Designing a minibinder against a DUF6388 family protein

The target, a DUF6388 family protein from Enterobacteriaceae: MTIDDCFKTARELFVKNNAQLMNRIQHEAIMHAQNVGLSEEQFCELETNKHFAQYLTKHSDDPTVSVIRLMAPDNTTRKELLLGYYRTVSQHLGISVESYFAMNSISISDL

The starting binder, 68 residues long: MLLFLLKFFEENDDFEKFYEKYKEKRFKSAEEAEDPEEKIKRFKAVQRFINEFFFIKFMIKEEKKKKN

The site is mostly helical. At one end, target L93, I95 and M103 form a hydrophobic patch beside H92, Y100 and N104. The middle includes target D62, Y85 and V89, and at the other end F7 and F52 lie among charged residues such as D4, R11 and E45. The binder lays its third helix along this surface, with its first two helices contributing at the edges.

All structures and binding outcomes here are computed estimates, and none has been measured. Edits always name binder residues. Each mutant is built on and compared with the working design, the best so far, which at first is the starting binder.

After F43W, how well does the binder bind? Probably less well, by the prediction. Binder F43, on the third helix, nestles against target L93, I95 and M103, whereas tryptophan keeps only L93. The larger ring seems to fit this hydrophobic patch poorly, and F43 stays.

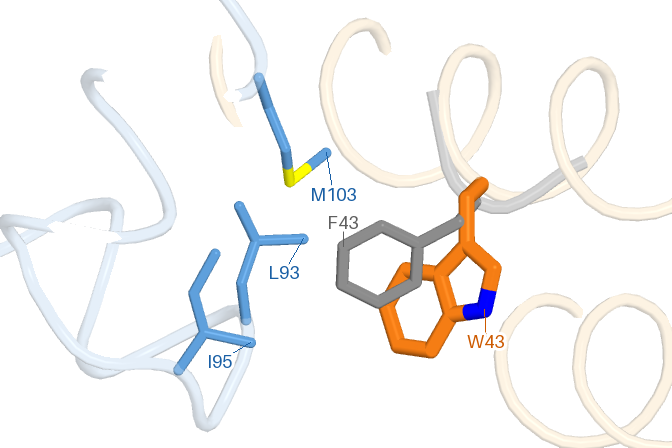
F43W beside target L93, I95 and M103, with the old side chain gray, the new one orange and target residues blue. Only one of the repeated predictions is pictured each time, with dashes for its possible hydrogen bonds; the text goes by what most predictions agree on, which may be fewer bonds.

Should I expect F27E to leave binding intact, or change it? Expect a change for the worse. Binder F27, on the second helix, rests on target L93, while glutamate only grazes H92 and L93. Binder K23 also shifts its hydrogen bond from the side chain of target H92 to its backbone. A charged group is probably a poor cover for leucine, and the edit is dropped.

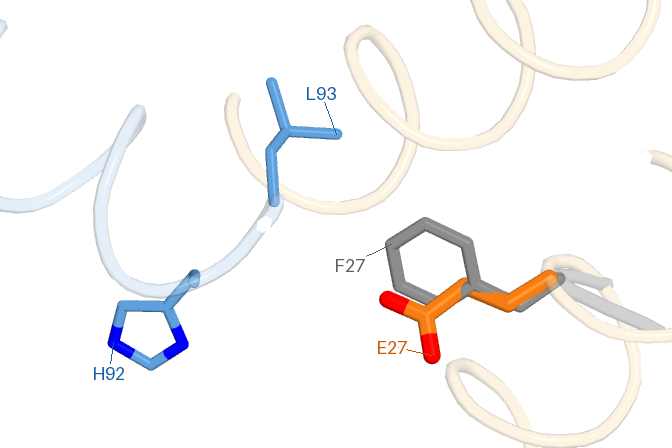
F27E with target H92 and L93.

Is L3A+V46A something I'd regret ordering? Probably, as predicted binding gets worse. Position 3, on the first helix, has no steady target contact with either side chain. On the third helix, V46 leans on target L93, which alanine hardly reaches. That loss is the visible suspect, although the edits are not tested separately. Neither is kept.

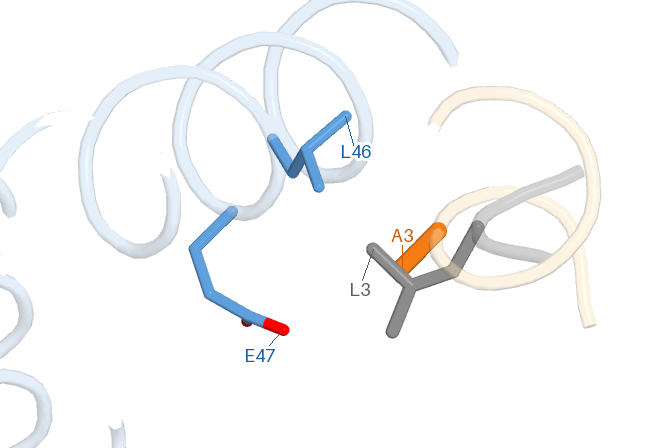
L3A near target L46 and E47.

Would N51Q be a gain or a loss for binding? A predicted gain. Midway along the third helix, N51 hydrogen-bonds to target D62 and Y85. Glutamine gives up those bonds, still lies against D62 and forms a hydrogen bond to target Y100, while binder F55 loses touch with target L56. The extra reach may suit this spot, and N51Q enters the working design.

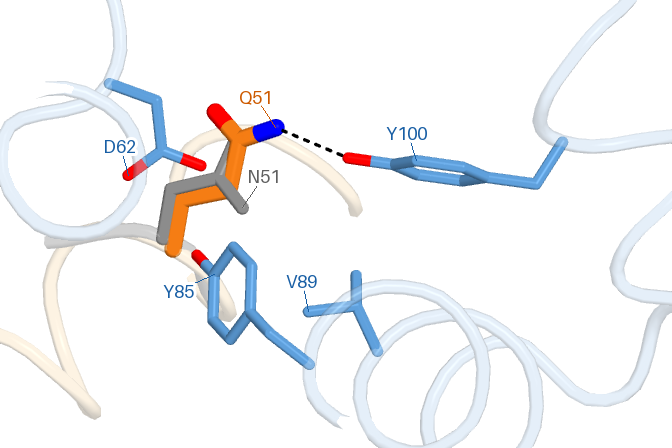
N51Q among target D62, Y85, V89 and Y100.

Assume K44N were introduced. Is binding predicted to drop? Yes, sharply. Binder K44, on the third helix, donates a hydrogen bond to the backbone of target M103, and the shorter asparagine scarcely meets that residue. Other contacts rearrange, with binder V46 leaving target L93. Lysine's length and charged tip likely help fasten this end of the helix, so K44 remains.

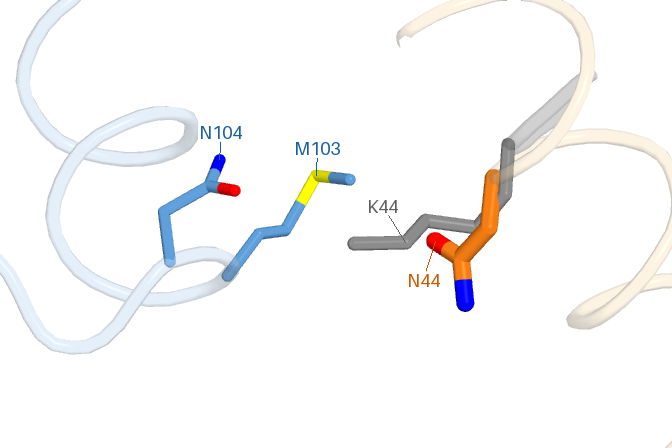
K44N next to target M103 and N104.

Is F43Q+K61Y a neutral change? No, it is predicted to be detrimental. Glutamine at 43 abandons the patch of target L93, I95 and M103. Farther along the same helix, tyrosine at 61 loses the lysine's salt bridge to target D4 and finds no steady partner. Either loss could account for the result, and the pair is set aside.

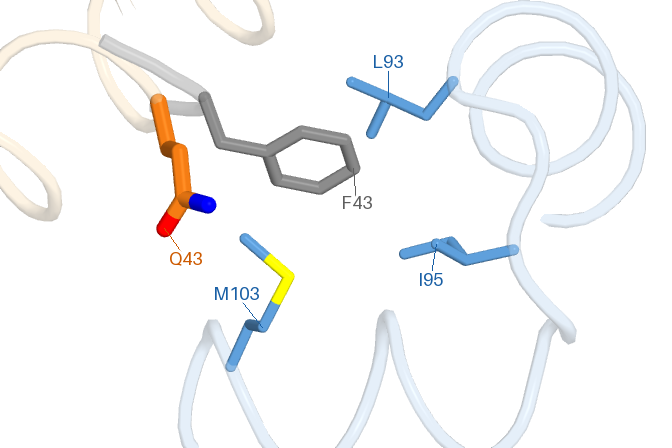
F43Q with target L93, I95 and M103.

How well does the binder bind after F4Y+E62I? Better than before, the prediction says. Late in the third helix, E62 touches target K8, and isoleucine keeps that contact while adding target F7, a natural partner for a hydrophobic side chain. On the first helix, F4 has no steady contact and tyrosine just brushes target L46, E47 and K50. Binder L3 also meets target N49. The new contact with F7 is a plausible cause, but neither edit is isolated. Both join the working design.

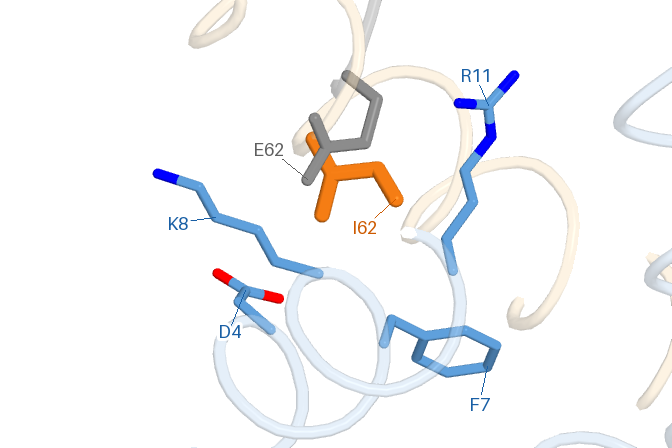
E62I facing target D4, F7, K8 and R11.

Should I expect M1D+K66R to change binding? Yes, the expected change is for the better. Position 1, at the binder's tip, makes no steady contact before or after. Near the end of the third helix, arginine does what lysine did, forming a salt bridge with target E45 while sitting near the like charge of target R11. Binder Y4 settles against target L38, and binder L3 leaves target N49. These small shifts do not clearly explain the gain. Both edits are carried forward.

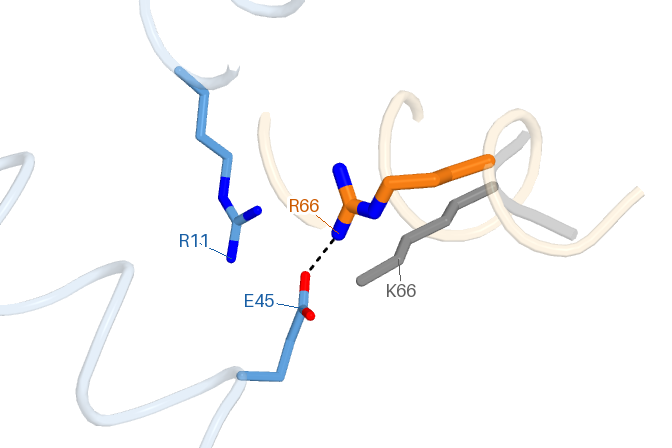
K66R with target R11 and E45.

Would I regret ordering F27Y+F43L? Probably, since computed binding declines. Tyrosine at 27 stays on target L93 and adds a hydrogen bond to its backbone. Leucine at 43, however, loses target I95 and only skims L93 and M103. Thinner coverage of the patch may outweigh the new bond, though the pairing leaves that uncertain. Both phenylalanines stay.

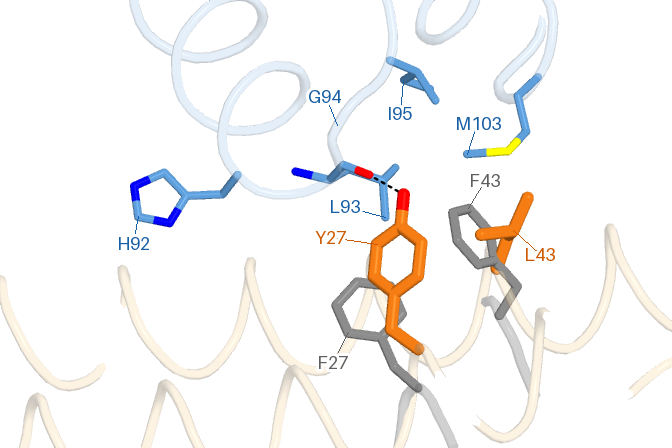
F27Y+F43L around target H92, L93, G94, I95 and M103.

Would Y19N be a gain or a loss? A large predicted loss. Binder Y19, on the second helix, both lies against target H92 and hydrogen-bonds to it. Asparagine makes no steady target contact. It can form hydrogen bonds too, but presumably lacks the reach and the broad ring needed here. The working design keeps Y19.

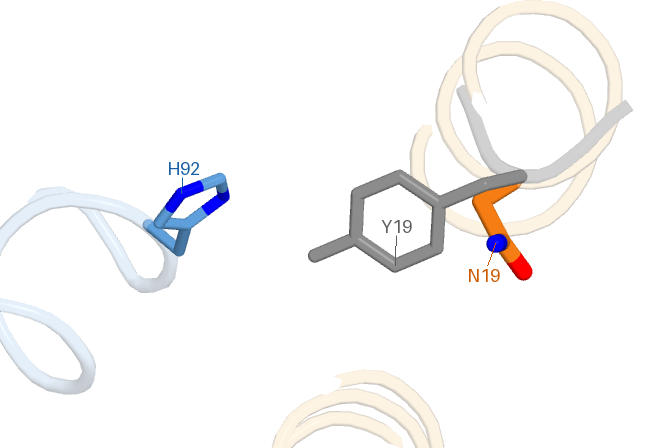
Y19N with target H92.

Suppose D13E were introduced. Is binding predicted to drop? No, it is predicted to stay about level. Position 13 lies in a binder loop, where neither acid has a steady contact with the target. Keeping the charge and adding a little length changes nothing evident at the interface, and the edit is not adopted.

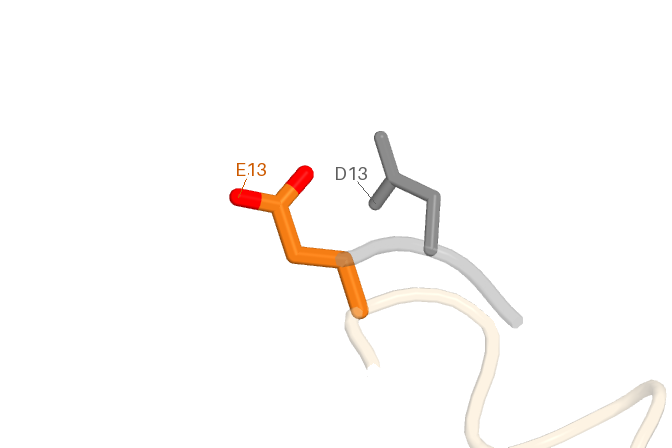
D13E, with no target residue close enough to be drawn.

Is I50V+E63Y neutral as far as binding goes? Yes, roughly neutral in the prediction. Both sit on the third helix. Valine at 50 touches target V89, H92 and L93 just as isoleucine does. Tyrosine at 63 stays against target E45 and removes the glutamate's like-charge pairing with it. That relief might be expected to help, but binder L3 and Y4 also slip off target K50 and L38. The working design is unchanged.

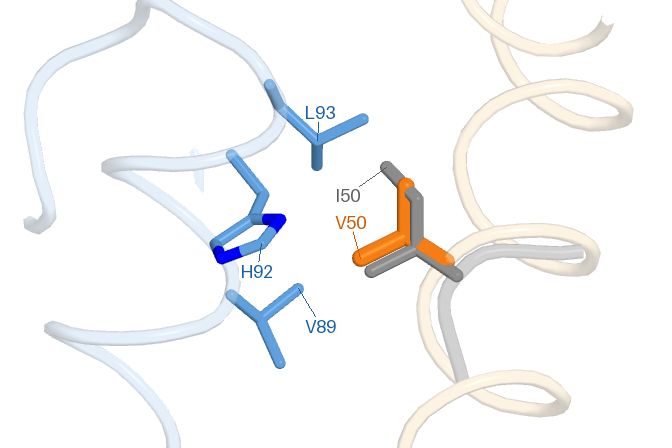
I50V against target V89, H92 and L93.

After Q51F, how well does the binder bind? About as well as before, as modelled. Phenylalanine cannot make glutamine's hydrogen bond to target Y100, but its ring lies against target D61, D62 and Y100, and nearby contacts reshuffle. Since both residues reach Y100, which the original asparagine does not, reach may matter more here than a particular bond. Q51 is retained.

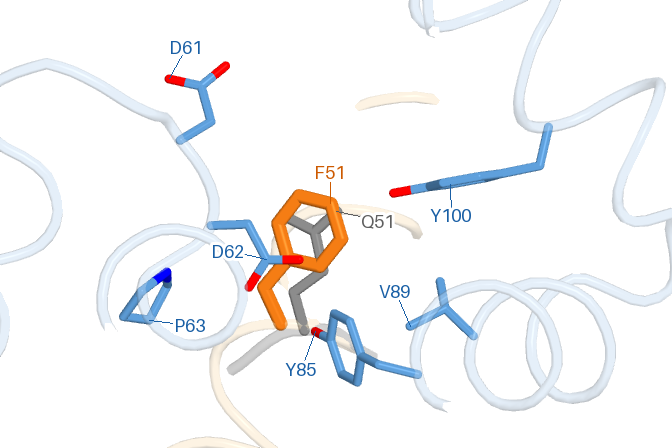
Q51F among target D61, D62, P63, Y85, V89 and Y100.

Should I expect F58A+E63Y to leave binding intact? Yes, it is expected to stay about the same. Binder F58, on the third helix, covers target I3 and F7, and alanine keeps only F7. Tyrosine at 63 again rests on target E45 without the repulsion. Binder F54 and F55 pick up target V89 and F52, which may offset the missing ring. The ring looks dispensable in this pairing, but neither edit is taken up.

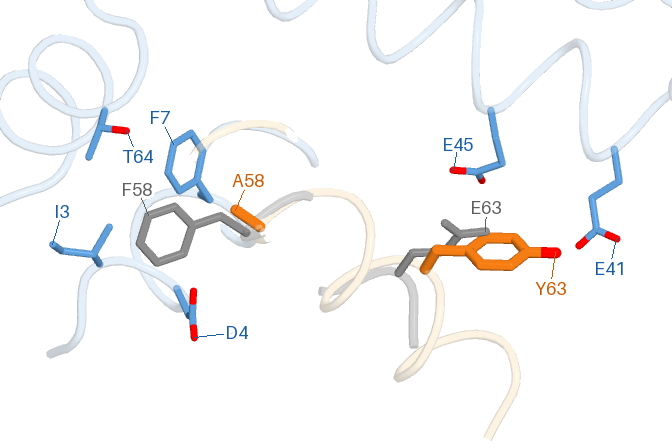
F58A+E63Y with target I3, D4, F7, E41, E45 and T64.

Is K44E+Q47Y an order I'd regret? Very likely, because predicted binding is far worse. In the working design, K44 hydrogen-bonds to the backbone of target M103, while Q47, a helical turn away, touches target L93 and Y100 and hydrogen-bonds to N104. The mutant cannot be placed reliably on the target, so its contacts are unknown. Glutamate cannot donate lysine's bond, and tyrosine may crowd the glutamine's space, but their shares cannot be separated. Both are discarded.

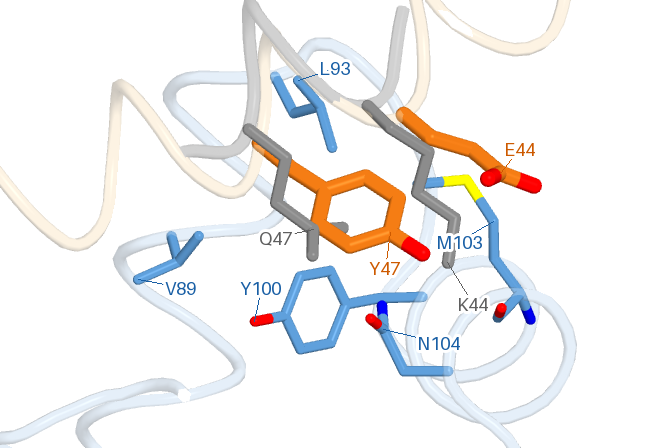
K44E+Q47Y laid onto the earlier design's pose, with target V89, L93, Y100, M103 and N104.

Would Y4W+M59N be a gain or a loss? Neither, according to the prediction, although the binder shifts its position. Tryptophan at 4 loses the tyrosine's contacts with target L38 and L46. On the third helix, M59 lies against target F7, N49 and F52. Asparagine keeps F7, hydrogen-bonds to target R11 and makes a backbone hydrogen bond to N49. Binder F55 takes up target N49 and F52, while binder K61 loses its salt bridge to target D4. Gains and losses seem to balance, and the working design stands.

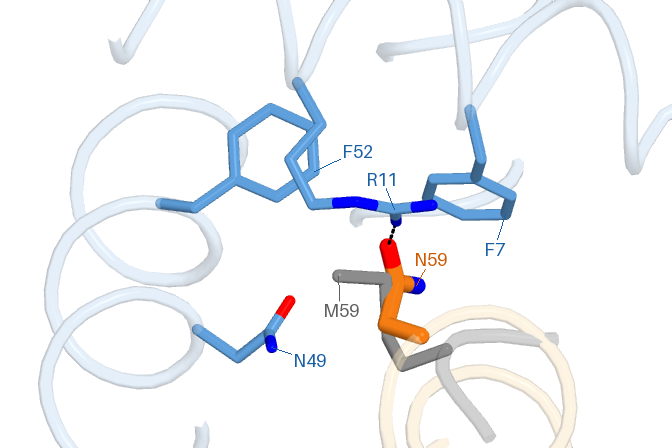
M59N with target F7, R11, N49 and F52.

Assume I62W+R66Q were introduced. Is binding predicted to drop? Yes, it is predicted to fall. Binder I62 by now touches target D4, F7, K8 and R11, and tryptophan keeps only K8 and R11. Glutamine at 66 escapes the like charge of target R11 but forfeits the salt bridge to E45. Poorer packing, the lost charge pair or both could be responsible. I62 and R66 stay.

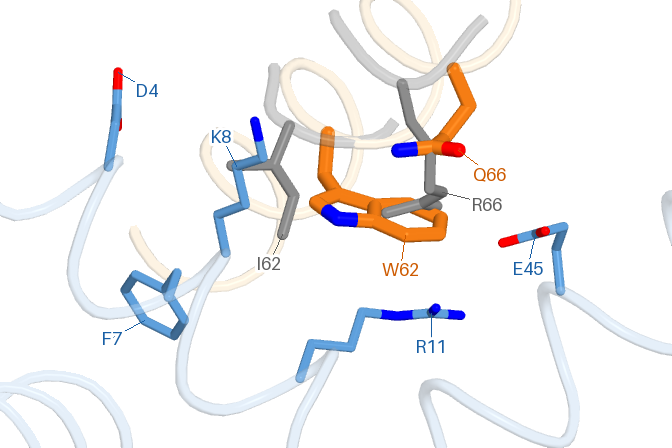
I62W+R66Q with target D4, F7, K8, R11 and E45.

Is F27V a neutral change? Yes, it is predicted to be about neutral. Valine still rests on target L93, and binder K23 comes to lie against target H92. Taken with the poorer showing of glutamate, this suggests that position 27 needs a hydrophobic contact more than an aromatic ring. With no clear gain, F27 remains.

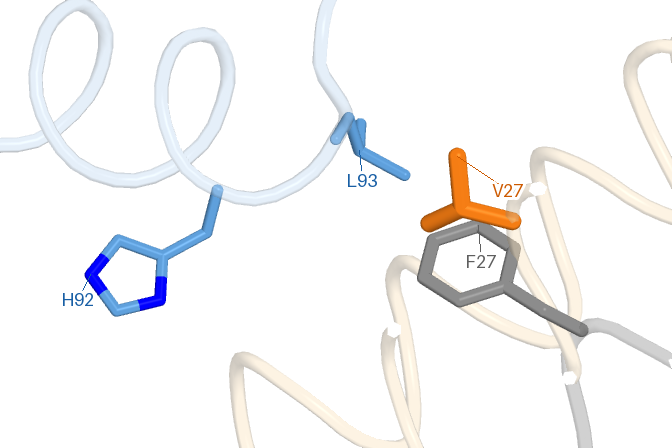
F27V beside target H92 and L93.

After M59W, how well does the binder bind? Much less well, by the prediction. Tryptophan keeps target N49 but loses methionine's contacts with F7 and F52, and nearby binder I62 comes away from target K8 and R11. Because the small asparagine is tolerated here, at least alongside Y4W, the trouble is probably the bulk of a rigid ring. The edit is dropped.

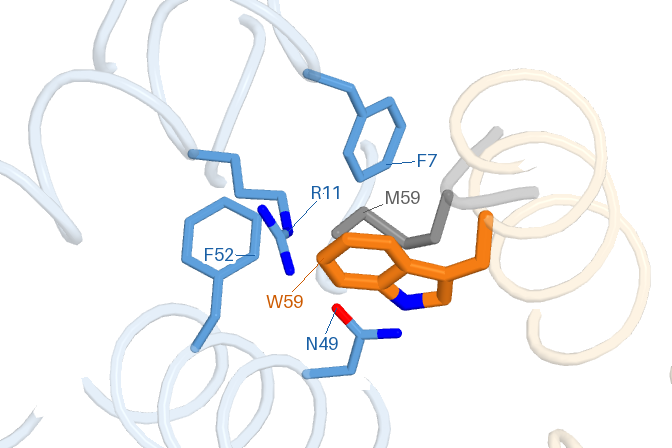
M59W with target F7, R11, N49 and F52.

The best design overall carries M1D+F4Y+N51Q+E62I+K66R. It is predicted to bind far better than the starting binder, and its interface is modelled with confidence.

Its sequence: DLLYLLKFFEENDDFEKFYEKYKEKRFKSAEEAEDPEEKIKRFKAVQRFIQEFFFIKFMIKIEKKRKN

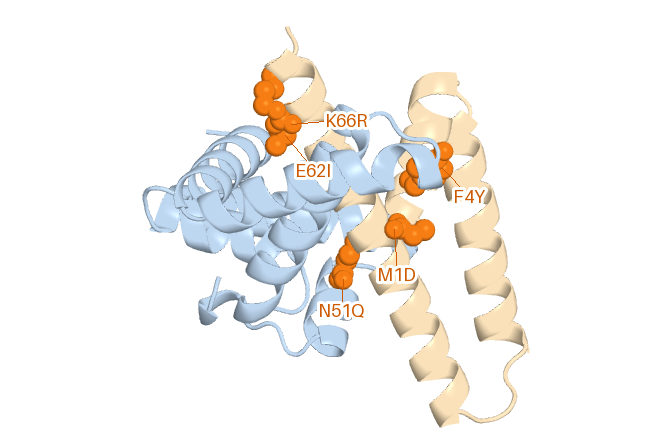
The final complex, with the target pale blue, the binder pale orange and side chains that differ from the start as orange spheres.

So what does this target want from a binder? Around the hydrophobic patch, the predictions favor tyrosine at binder position 19 for target H92, lysine at 44 for the backbone of target M103, and phenylalanine at 43 to span target L93, I95 and M103. They favor hydrophobic cover for target L93 from position 27, where phenylalanine or valine serves, and probably from 46 and 50. Glutamine at 47 is worth keeping, though it is never changed alone.

In the middle, they favor a side chain at 51 that reaches target Y100, either glutamine or phenylalanine. Binder F54 and F55 sit firmly in the interface but go untested. Toward target F7, the favored arrangement has methionine at 59, isoleucine at 62, and positive residues at 61 and 66 facing target D4 and E45, with much of that evidence coming from paired edits. Positions 13, 58 and 63 appear more forgiving.

The predictions argue against tryptophan at 43 or 59 and perhaps 62, glutamate at 27, and short replacements at 19 or 44. A side chain that fits and reaches its partner generally fares better than one that is merely larger.